Mutations in a minibinder against an Actinomycetes HTH marR-type domain-containing protein

The binder covers a mostly helical surface of its target, an HTH marR-type domain-containing protein from Actinomycetes. Leucines, valines and alanines make up much of this surface, alongside many arginines and several glutamates. The binder is a 64-residue minibinder with three helices.

Target sequence: MSTTDFPEGLADVLAGVQRLVRRRLRRGMTGPRLRGAQVELLRLVSANPGIGVSAAARELYLAGNSVSTLVNQLTKAGLLRRETAPDDRRSALLLPTAEAEARLRAWQERRAELVRAHVERLGEDDMAALAAALPALRRLAESLREEAEGGEAVRGARGKAEGARGAVEDPRERPEEASGLLGRTAR

Starting binder sequence: ESSLLDADFLQFDLGQVDGDDGDDALRSYLRARGLDDSDESVEQARLYSTVSFVISIIEEYQSR

In silico complex, binder last:
Amino acid sequence: MSTTDFPEGLADVLAGVQRLVRRRLRRGMTGPRLRGAQVELLRLVSANPGIGVSAAARELYLAGNSVSTLVNQLTKAGLLRRETAPDDRRSALLLPTAEAEARLRAWQERRAELVRAHVERLGEDDMAALAAALPALRRLAESLREEAEGGEAVRGARGKAEGARGAVEDPRERPEEASGLLGRTAR
Amino acid sequence: ESSLLDADFLQFDLGQVDGDDGDDALRSYLRARGLDDSDESVEQARLYSTVSFVISIIEEYQSR
Repeated sequence: MSTTDFPEGLADVLAGVQRLVRRRLRRGMTGPRLRGAQVELLRLVSANPGIGVSAAARELYLAGNSVSTLVNQLTKAGLLRRETAPDDRRSALLLPTAEAEARLRAWQERRAELVRAHVERLGEDDMAALAAALPALRRLAESLREEAEGGEAVRGARGKAEGARGAVEDPRERPEEASGLLGRTAR
Repeated sequence: ESSLLDADFLQFDLGQVDGDDGDDALRSYLRARGLDDSDESVEQARLYSTVSFVISIIEEYQSR
């Protein structure tokens, strides 16, 4: 073990744990595997039920026909459905299906079971060491989050379809609810 | 609202995609929030998601 490379060794271990746990969780999931853009759209619609295709396209920085393709794919997978807007028959409103909501709940439940099953096999000394490391891990996470977010002011909203971010101001940033699909947040 | 990076959301996104598709999901997430989507920012978001994921595992055990 290279003790002189502890920071890199730590990052490698954490990434390895995450990859193995996620692979295990994914293996137990039923239904089609989703690609990144599909996941982004599904997440956006689940957080904003009733969002229109044009608004979703603005939020995802995608052309409208690209969003329509993703909607078709997710609809065929049983994860999204469309409704006609009450005041505009040409506008489709996007809603998650019960299947999509059940899939998200099942993922959360499987994660909790996986964690319980494997964490219970750790001895008391190992768990004490992990618990003692928790405050440092929280500070590390905060540092990484701040660094990623601290650059936005310099780059502004330009660069990407200039007004798109402002024009795609979704129906409203939701309070914490939009971010809680996975979490009964320990935050 | 919470911070611009939502650890629970990133954990869910990464859990639904593999390999290189995970980087695409992170770029889309960053871009949708008006954050930089350079390779460096993607790497930072991935590490943030990884650390947050491990924290949540430890916290889940402690809450039992």

All structures and binding outcomes here are computed predictions, and none comes from an assay. Each mutant is compared with the parent sequence, meaning the best design so far, and its mutations carry forward only if it becomes the new parent.

1. Q: Binder loop residue Leu4 rests against target Glu149 and forms a backbone hydrogen bond with it. What does Leu4 to Ile do? A: Predicted affinity is about the same, so the parent sequence stays. The pose shifts and binder Gln44 gains a hydrogen bond to target Glu147, while Ile4 keeps the old contacts, probably because a backbone bond depends little on the side chain.

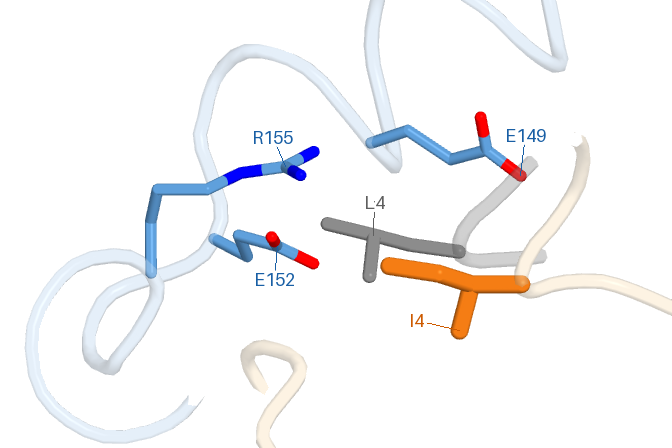
Leu4 to Ile, with the old side chain in gray, the new one in orange, and target Glu149, Glu152 and Arg155 in blue. In every panel, a dashed line is a polar contact in that particular model; the text follows the consensus of the predictions, so the two can differ.

2. Q: Arg31, in binder helix 2, has no lasting contact with the target. How does Arg31 to Ser fare? A: It scores level with the parent sequence and is not kept. Ser31 also finds no partner, which may explain the tie, although binder Tyr29 and Arg33 now touch target Glu40 and Tyr61, respectively.

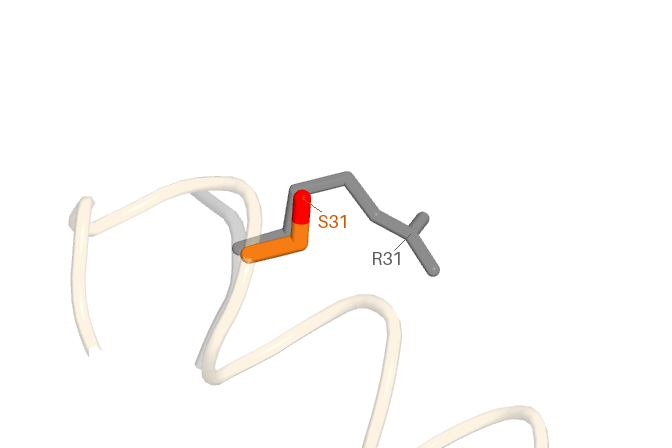
Arg31 to Ser, with the old binder overlaid on the new pose and no target residue near enough to draw.

3. Q: Ser2, in the binder's opening loop, does not engage the target steadily. What follows from Ser2 to Asp? A: Computed binding is essentially unchanged, and Ser2 stays. The aspartate makes no steady contact either, so its charge presumably has little to act on.

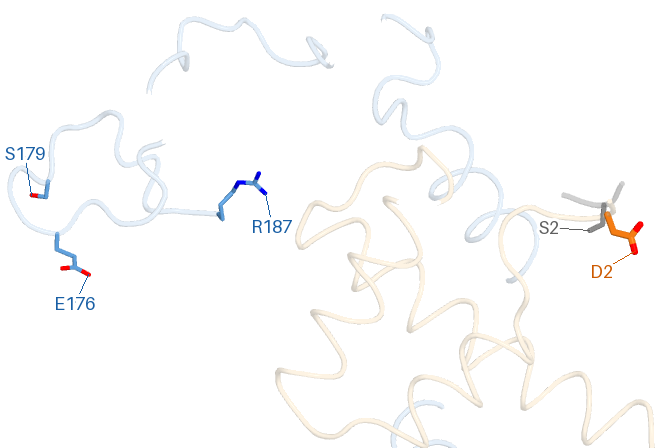
Ser2 to Asp, shown with target Glu176, Ser179 and Arg187.

4. Q: Binder loop residue Gly34 grazes target Glu152, and Phe53 in helix 3 lies against target Val21. What happens with Gly34 to Trp plus Phe53 to Arg? A: Predicted affinity is far lower, and the pair is dropped. No reliable pose emerges. A charge at a hydrophobic contact could be responsible, as could bulk in a flexible loop; this mutant cannot separate them.

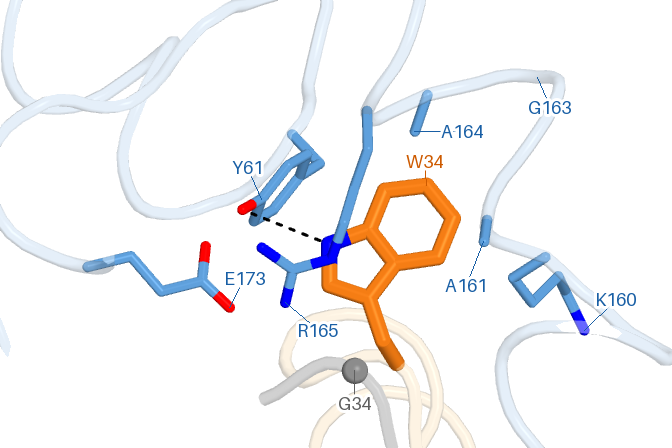
Gly34 to Trp, with target residues including Tyr61, Lys160, Arg165 and Glu173.

5. Q: Gln16, in binder helix 1, touches target Val39 and hydrogen-bonds to target Arg103, while binder Arg31 has no steady partner. How does Gln16 to Arg with Arg31 to Ile compare? A: It underperforms in silico and is set aside. Its placement on the target is uncertain. Repulsion between Arg16 and target Arg103 is plausible, especially as position 31 tolerates serine, but isoleucine there may have its own cost.

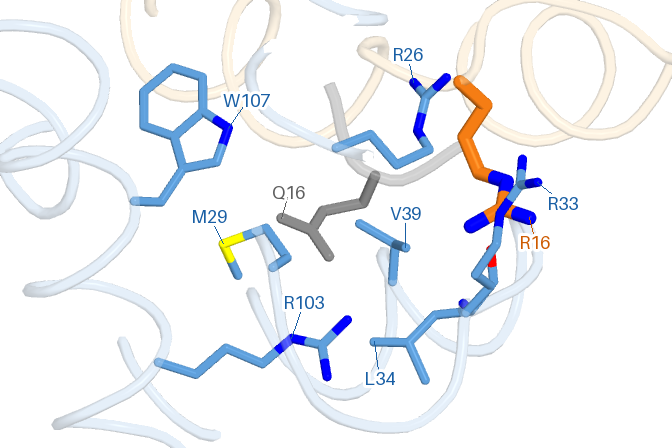
Gln16 to Arg, overlaid on the parent's pose, with target Arg26, Val39, Arg103 and Trp107.

6. Q: Binder Phe53 contacts target Val21. What does Phe53 to Lys do alone? A: The mutant scores far below the parent sequence, which keeps Phe53. The model cannot place it with confidence. This single mutation suffices for a large loss, suggesting that a flexible, charged chain cannot stand in for the ring against a nonpolar patch flanked by arginines.

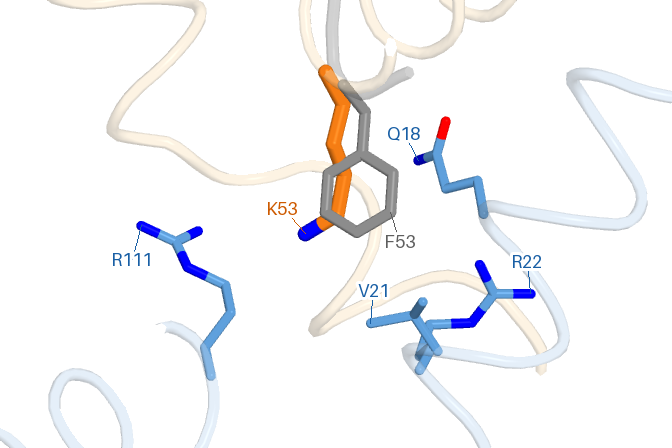
Phe53 to Lys, with target Gln18, Val21, Arg22 and Arg111.

7. Q: Thr50, in binder helix 3, sits against target Leu14 and Gln18 and hydrogen-bonds to the latter. What is the effect of Thr50 to Asp? A: Predicted affinity is higher, and this becomes the parent sequence. Asp50 loses the hydrogen bond but touches target Ala15 as well as Leu14 and Gln18. Elsewhere, binder Phe12, Tyr29 and Arg33 gain contacts with target Arg43, Glu40 and Tyr61, respectively. A negative charge may suit the arginine-rich target helix beside Asp50, though it forms no salt bridge there.

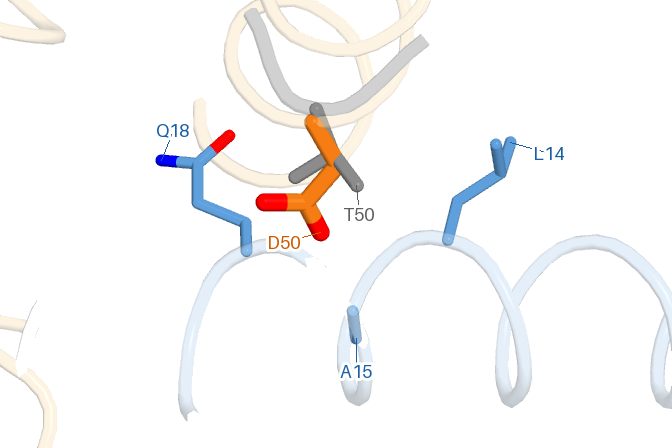
Thr50 to Asp, with target Leu14, Ala15 and Gln18.

8. Q: Binder loop residue Asp18 forms salt bridges with target Arg26 and Arg33, and Val51 in helix 3 nestles among target Leu14, Leu137, Leu140 and Ala141. What comes of Asp18 to Tyr with Val51 to Phe? A: The pair underperforms by a wide margin in silico and is discarded. There is no dependable pose to inspect. Tyrosine removes a complementary charge and phenylalanine may overfill the pocket, so either or both could contribute.

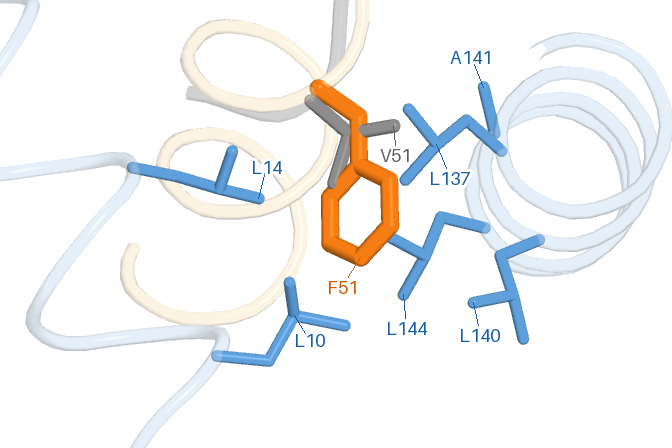
Val51 to Phe, with target Leu14, Leu137, Leu140, Ala141 and Leu144.

9. Q: Asp8, in binder helix 1, brushes target Arg43, and Ile55 in helix 3 meets target Leu134, Leu137 and Arg138. How does Asp8 to Gln plus Ile55 to Met fare? A: It scores below the parent sequence and is not kept. Gln8 hydrogen-bonds to Arg43 and Met55 retains the same neighbors, but binder Val17 loses its backbone bond to target Arg26, and binder Tyr29 leaves target Glu40. These losses may outweigh the added bond.

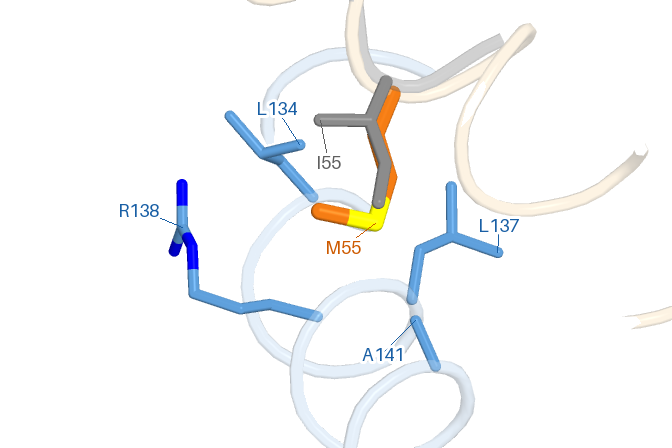
Ile55 to Met, with target Leu134, Leu137, Arg138 and Ala141.

10. Q: In binder helix 3, Ile55 covers target Leu134, Leu137 and Arg138, and Ile58 covers target Leu130 and Leu134. What about Ile55 to Val with Ile58 to Val? A: Predicted affinity is lower, so both isoleucines stay. The valines reach the same residues, leaving no lost partner to explain the result. Being smaller and less favorable in helices, they may fit less snugly or weaken helix 3.

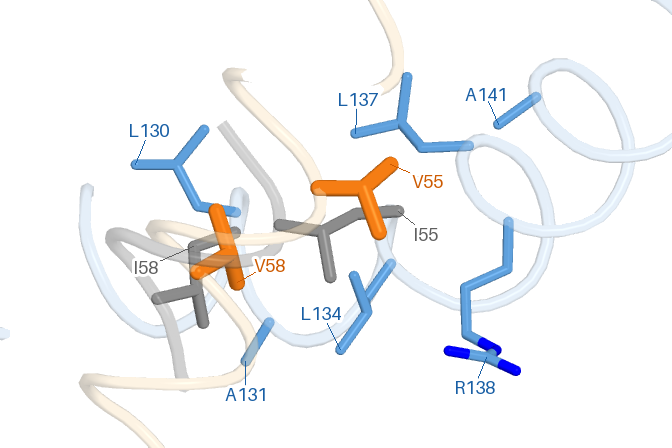
Ile55 to Val and Ile58 to Val, with target Leu130, Leu134, Leu137 and Arg138.

11. Q: In the current parent sequence, binder Phe53 lies against target Gln18, Val21 and Arg111. What does Phe53 to Asp do? A: Computed binding is much weaker, and the mutation is rejected. No trustworthy pose is found. Since both lysine and aspartate do poorly, the position appears to need nonpolar bulk, even with a target arginine close by.

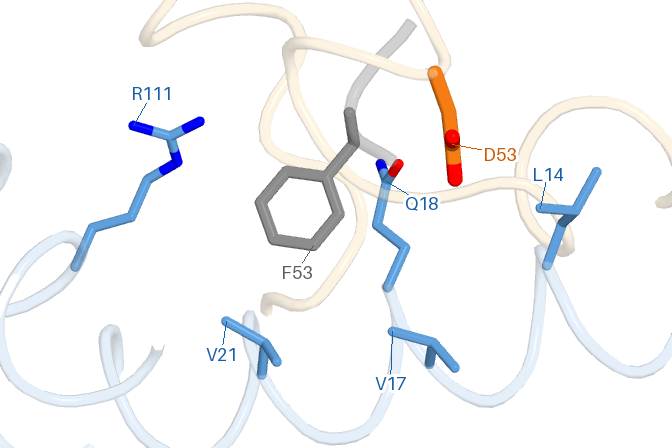
Phe53 to Asp, overlaid on the parent's pose, with target Val17, Gln18, Val21 and Arg111.

12. Q: Binder Arg33, in helix 2, forms a salt bridge with target Glu40 and touches target Tyr61, while binder loop residue Asp36 now lacks a steady contact. How does Arg33 to Tyr with Asp36 to Lys compare? A: It scores far below the parent sequence and goes no further. Neither new residue engages the target. The pose shifts, and binder Phe12 and Tyr29 lose target Arg43 and Glu40, respectively, although binder Gln11 gains a hydrogen bond to target Gln18. The missing salt bridge may matter, but its effect is not isolated.

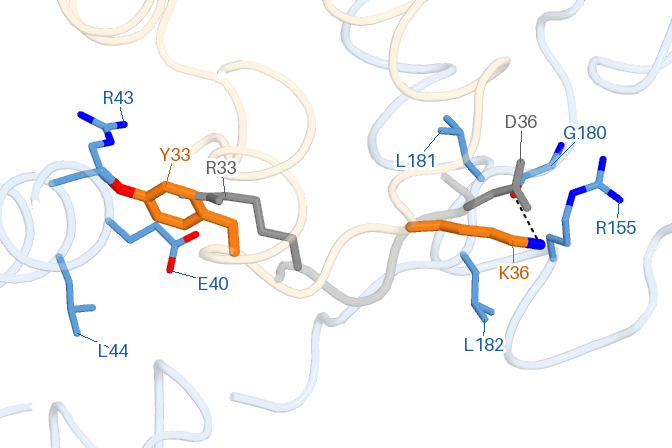
Arg33 to Tyr and Asp36 to Lys, with target Glu40, Arg43, Leu44 and Arg155.

13. Q: Binder Val51 is surrounded by target Leu14, Leu137, Leu140 and Ala141. What follows from Val51 to Met? A: The mutant underperforms in silico, so valine remains. Met51 trades target Leu137 for Leu144 in a shifted pose, binder Tyr48 loses that same Leu144, and binder Gln11 gains a hydrogen bond to target Arg111. The pocket seems sized for a compact side chain, which also fits the mutant carrying Phe51.

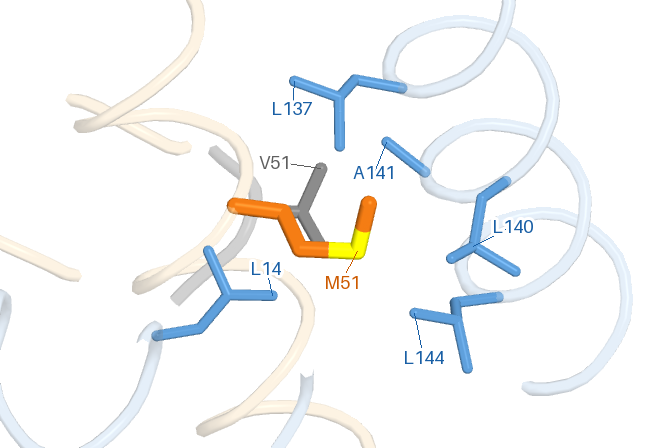
Val51 to Met, with target Leu14, Leu137, Leu140, Ala141 and Leu144.

14. Q: Phe12, in binder helix 1, contacts target Val39, Arg43, Leu104 and Trp107, and Leu47 in helix 3 contacts target Ala11 and Leu144. What happens with Phe12 to Val plus Leu47 to Ala? A: Predicted affinity is roughly unchanged, and the parent sequence stands. Val12 has no steady partner and Ala47 keeps only Leu144. The pose shifts, letting binder Asp24 and Ser28 hydrogen-bond to the target backbone at Gly36 and Ala37, which may offset contacts lost here and elsewhere.

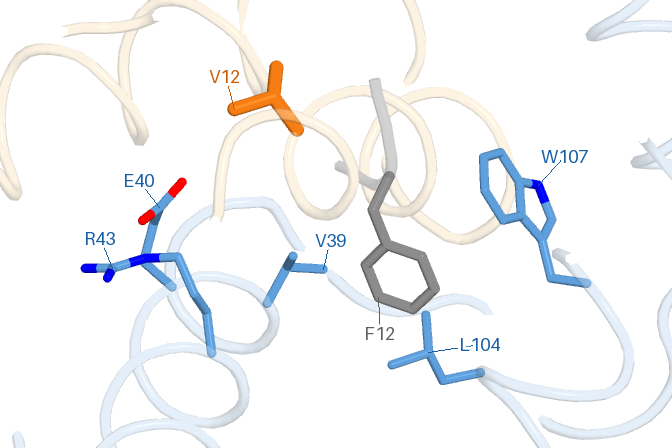
Phe12 to Val, with target Val39, Arg43, Leu104 and Trp107.

15. Q: Gln11, in binder helix 1, only skims target Arg111, as Gly19 in helix 2 does target Arg26. How does Gln11 to Ile with Gly19 to Glu fare? A: It outperforms the parent sequence in silico, and both mutations carry forward. Glu19 forms salt bridges with target Arg19 and Arg23, while Ile11 lightly touches target Gln18, Trp107 and Arg111. A like-charge approach between binder Arg46 and target Arg22 also disappears. Better charge pairing is a likely reason, though Ile11 may contribute.

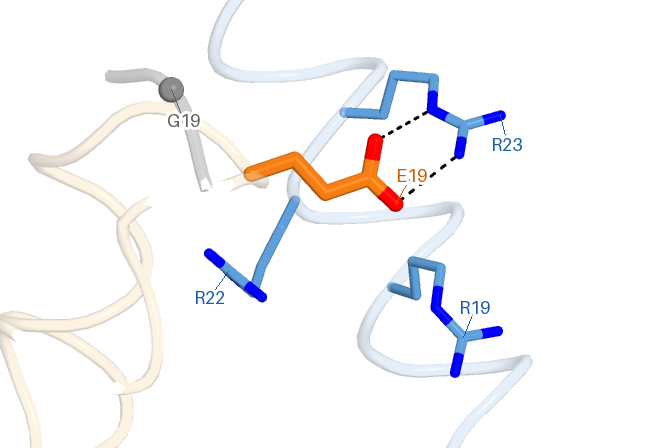
Gly19 to Glu, with the old binder overlaid on the new pose, beside target Arg19, Arg22 and Arg23.

16. Q: Asp13, in binder helix 1, touches target Val39 and forms a salt bridge with target Arg43, but lies near the target's like-charged Glu40; Gly22 in binder helix 2 grazes target Arg22. What comes of Asp13 to Leu with Gly22 to Glu? A: The mutant scores above the parent sequence and replaces it. Leu13 keeps the Val39 contact, binder Phe9 settles against target Val39 and Glu40, and Glu22 forms salt bridges with target Arg22 and Arg26, while binder Asp18 gives up Arg26. Both relief of repulsion and the new charge pairing may help.

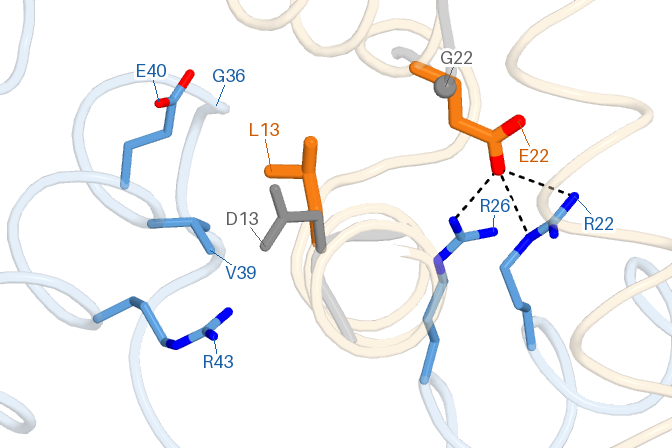
Asp13 to Leu and Gly22 to Glu, with target Arg22, Arg26, Val39, Glu40 and Arg43.

17. Q: Tyr29, in binder helix 2, now scarcely reaches target Glu40, and Val54 in helix 3 rests on target Leu14. What is the effect of Tyr29 to Val plus Val54 to Leu? A: The pair performs about as well as the parent sequence in silico and is not adopted. Val29 stays marginal, while Leu54 switches to target Leu137 in a shifted pose. Gains and losses elsewhere appear to balance.

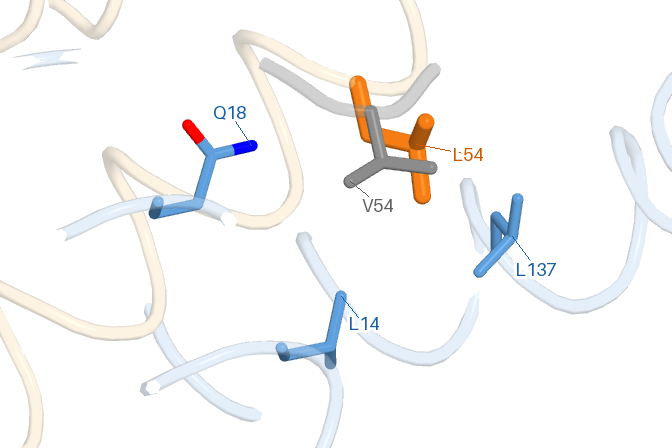
Val54 to Leu, with target Leu14, Gln18 and Leu137.

18. Q: Ser2 and Asp6, in the binder's opening loop, make no steady target contacts. How does Ser2 to Trp with Asp6 to Tyr compare? A: Predicted affinity is far lower, and the parent sequence is retained. The model finds no convincing pose, and the old contacts do not explain why. Large aromatic groups might disturb the loop, or the lost negative charge might matter.

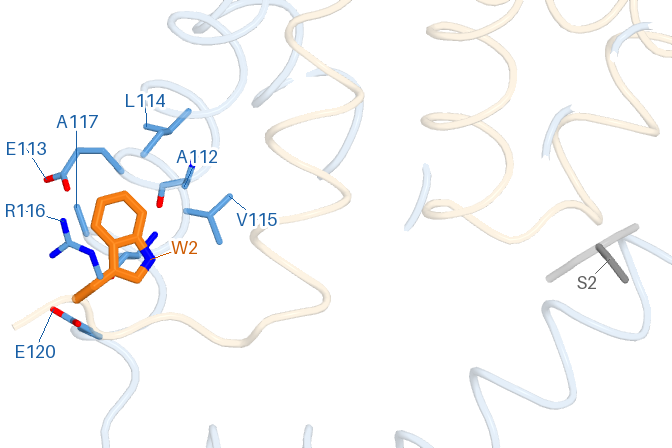
Ser2 to Trp, overlaid on the parent's pose, with target Glu113, Arg116 and Glu120.

The best design overall is mutant 16, whose predicted affinity is far higher than that of the start and whose interface is modelled with confidence. It carries Gln11 to Ile, Asp13 to Leu, Gly19 to Glu, Gly22 to Glu and Thr50 to Asp.

Final binder sequence: ESSLLDADFLIFLLGQVDEDDEDDALRSYLRARGLDDSDESVEQARLYSDVSFVISIIEEYQSR

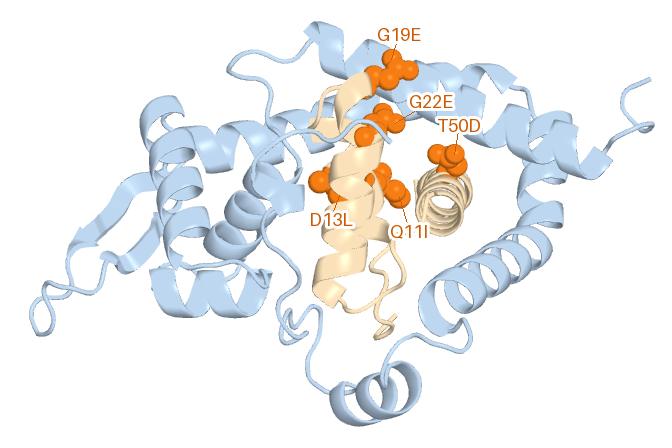
The whole final complex, with the target in pale blue, the binder in pale orange and the side chains that differ from the start as orange spheres.

The predictions favor a closely fitted hydrophobic face on binder helix 3. That means phenylalanine at position 53 against target Val21, a compact valine at 51 beside target Leu137, Leu140 and Ala141, and isoleucines over a pair of valines at 55 and 58. Aspartate is preferred to threonine at binder position 50, next to target Leu14 and Ala15.

Around that face, the predictions favor glutamates at binder positions 19 and 22, facing target Arg22, Arg23 and Arg26, and nonpolar residues at binder positions 11 and 13, although these are tested only in pairs. Binder Gln16 by target Arg103 and binder Arg33 by target Glu40 appear worth keeping. Binder positions 4, 12, 29, 31, 47 and 54 allow some change, often with a shift in pose.

The clearest things to avoid, by these predictions, are a charge of either sign at binder position 53 and a larger side chain at 51. Paired mutants also advise caution about putting bulky aromatic residues in the binder's loops, or adding positive charge against this arginine-rich target.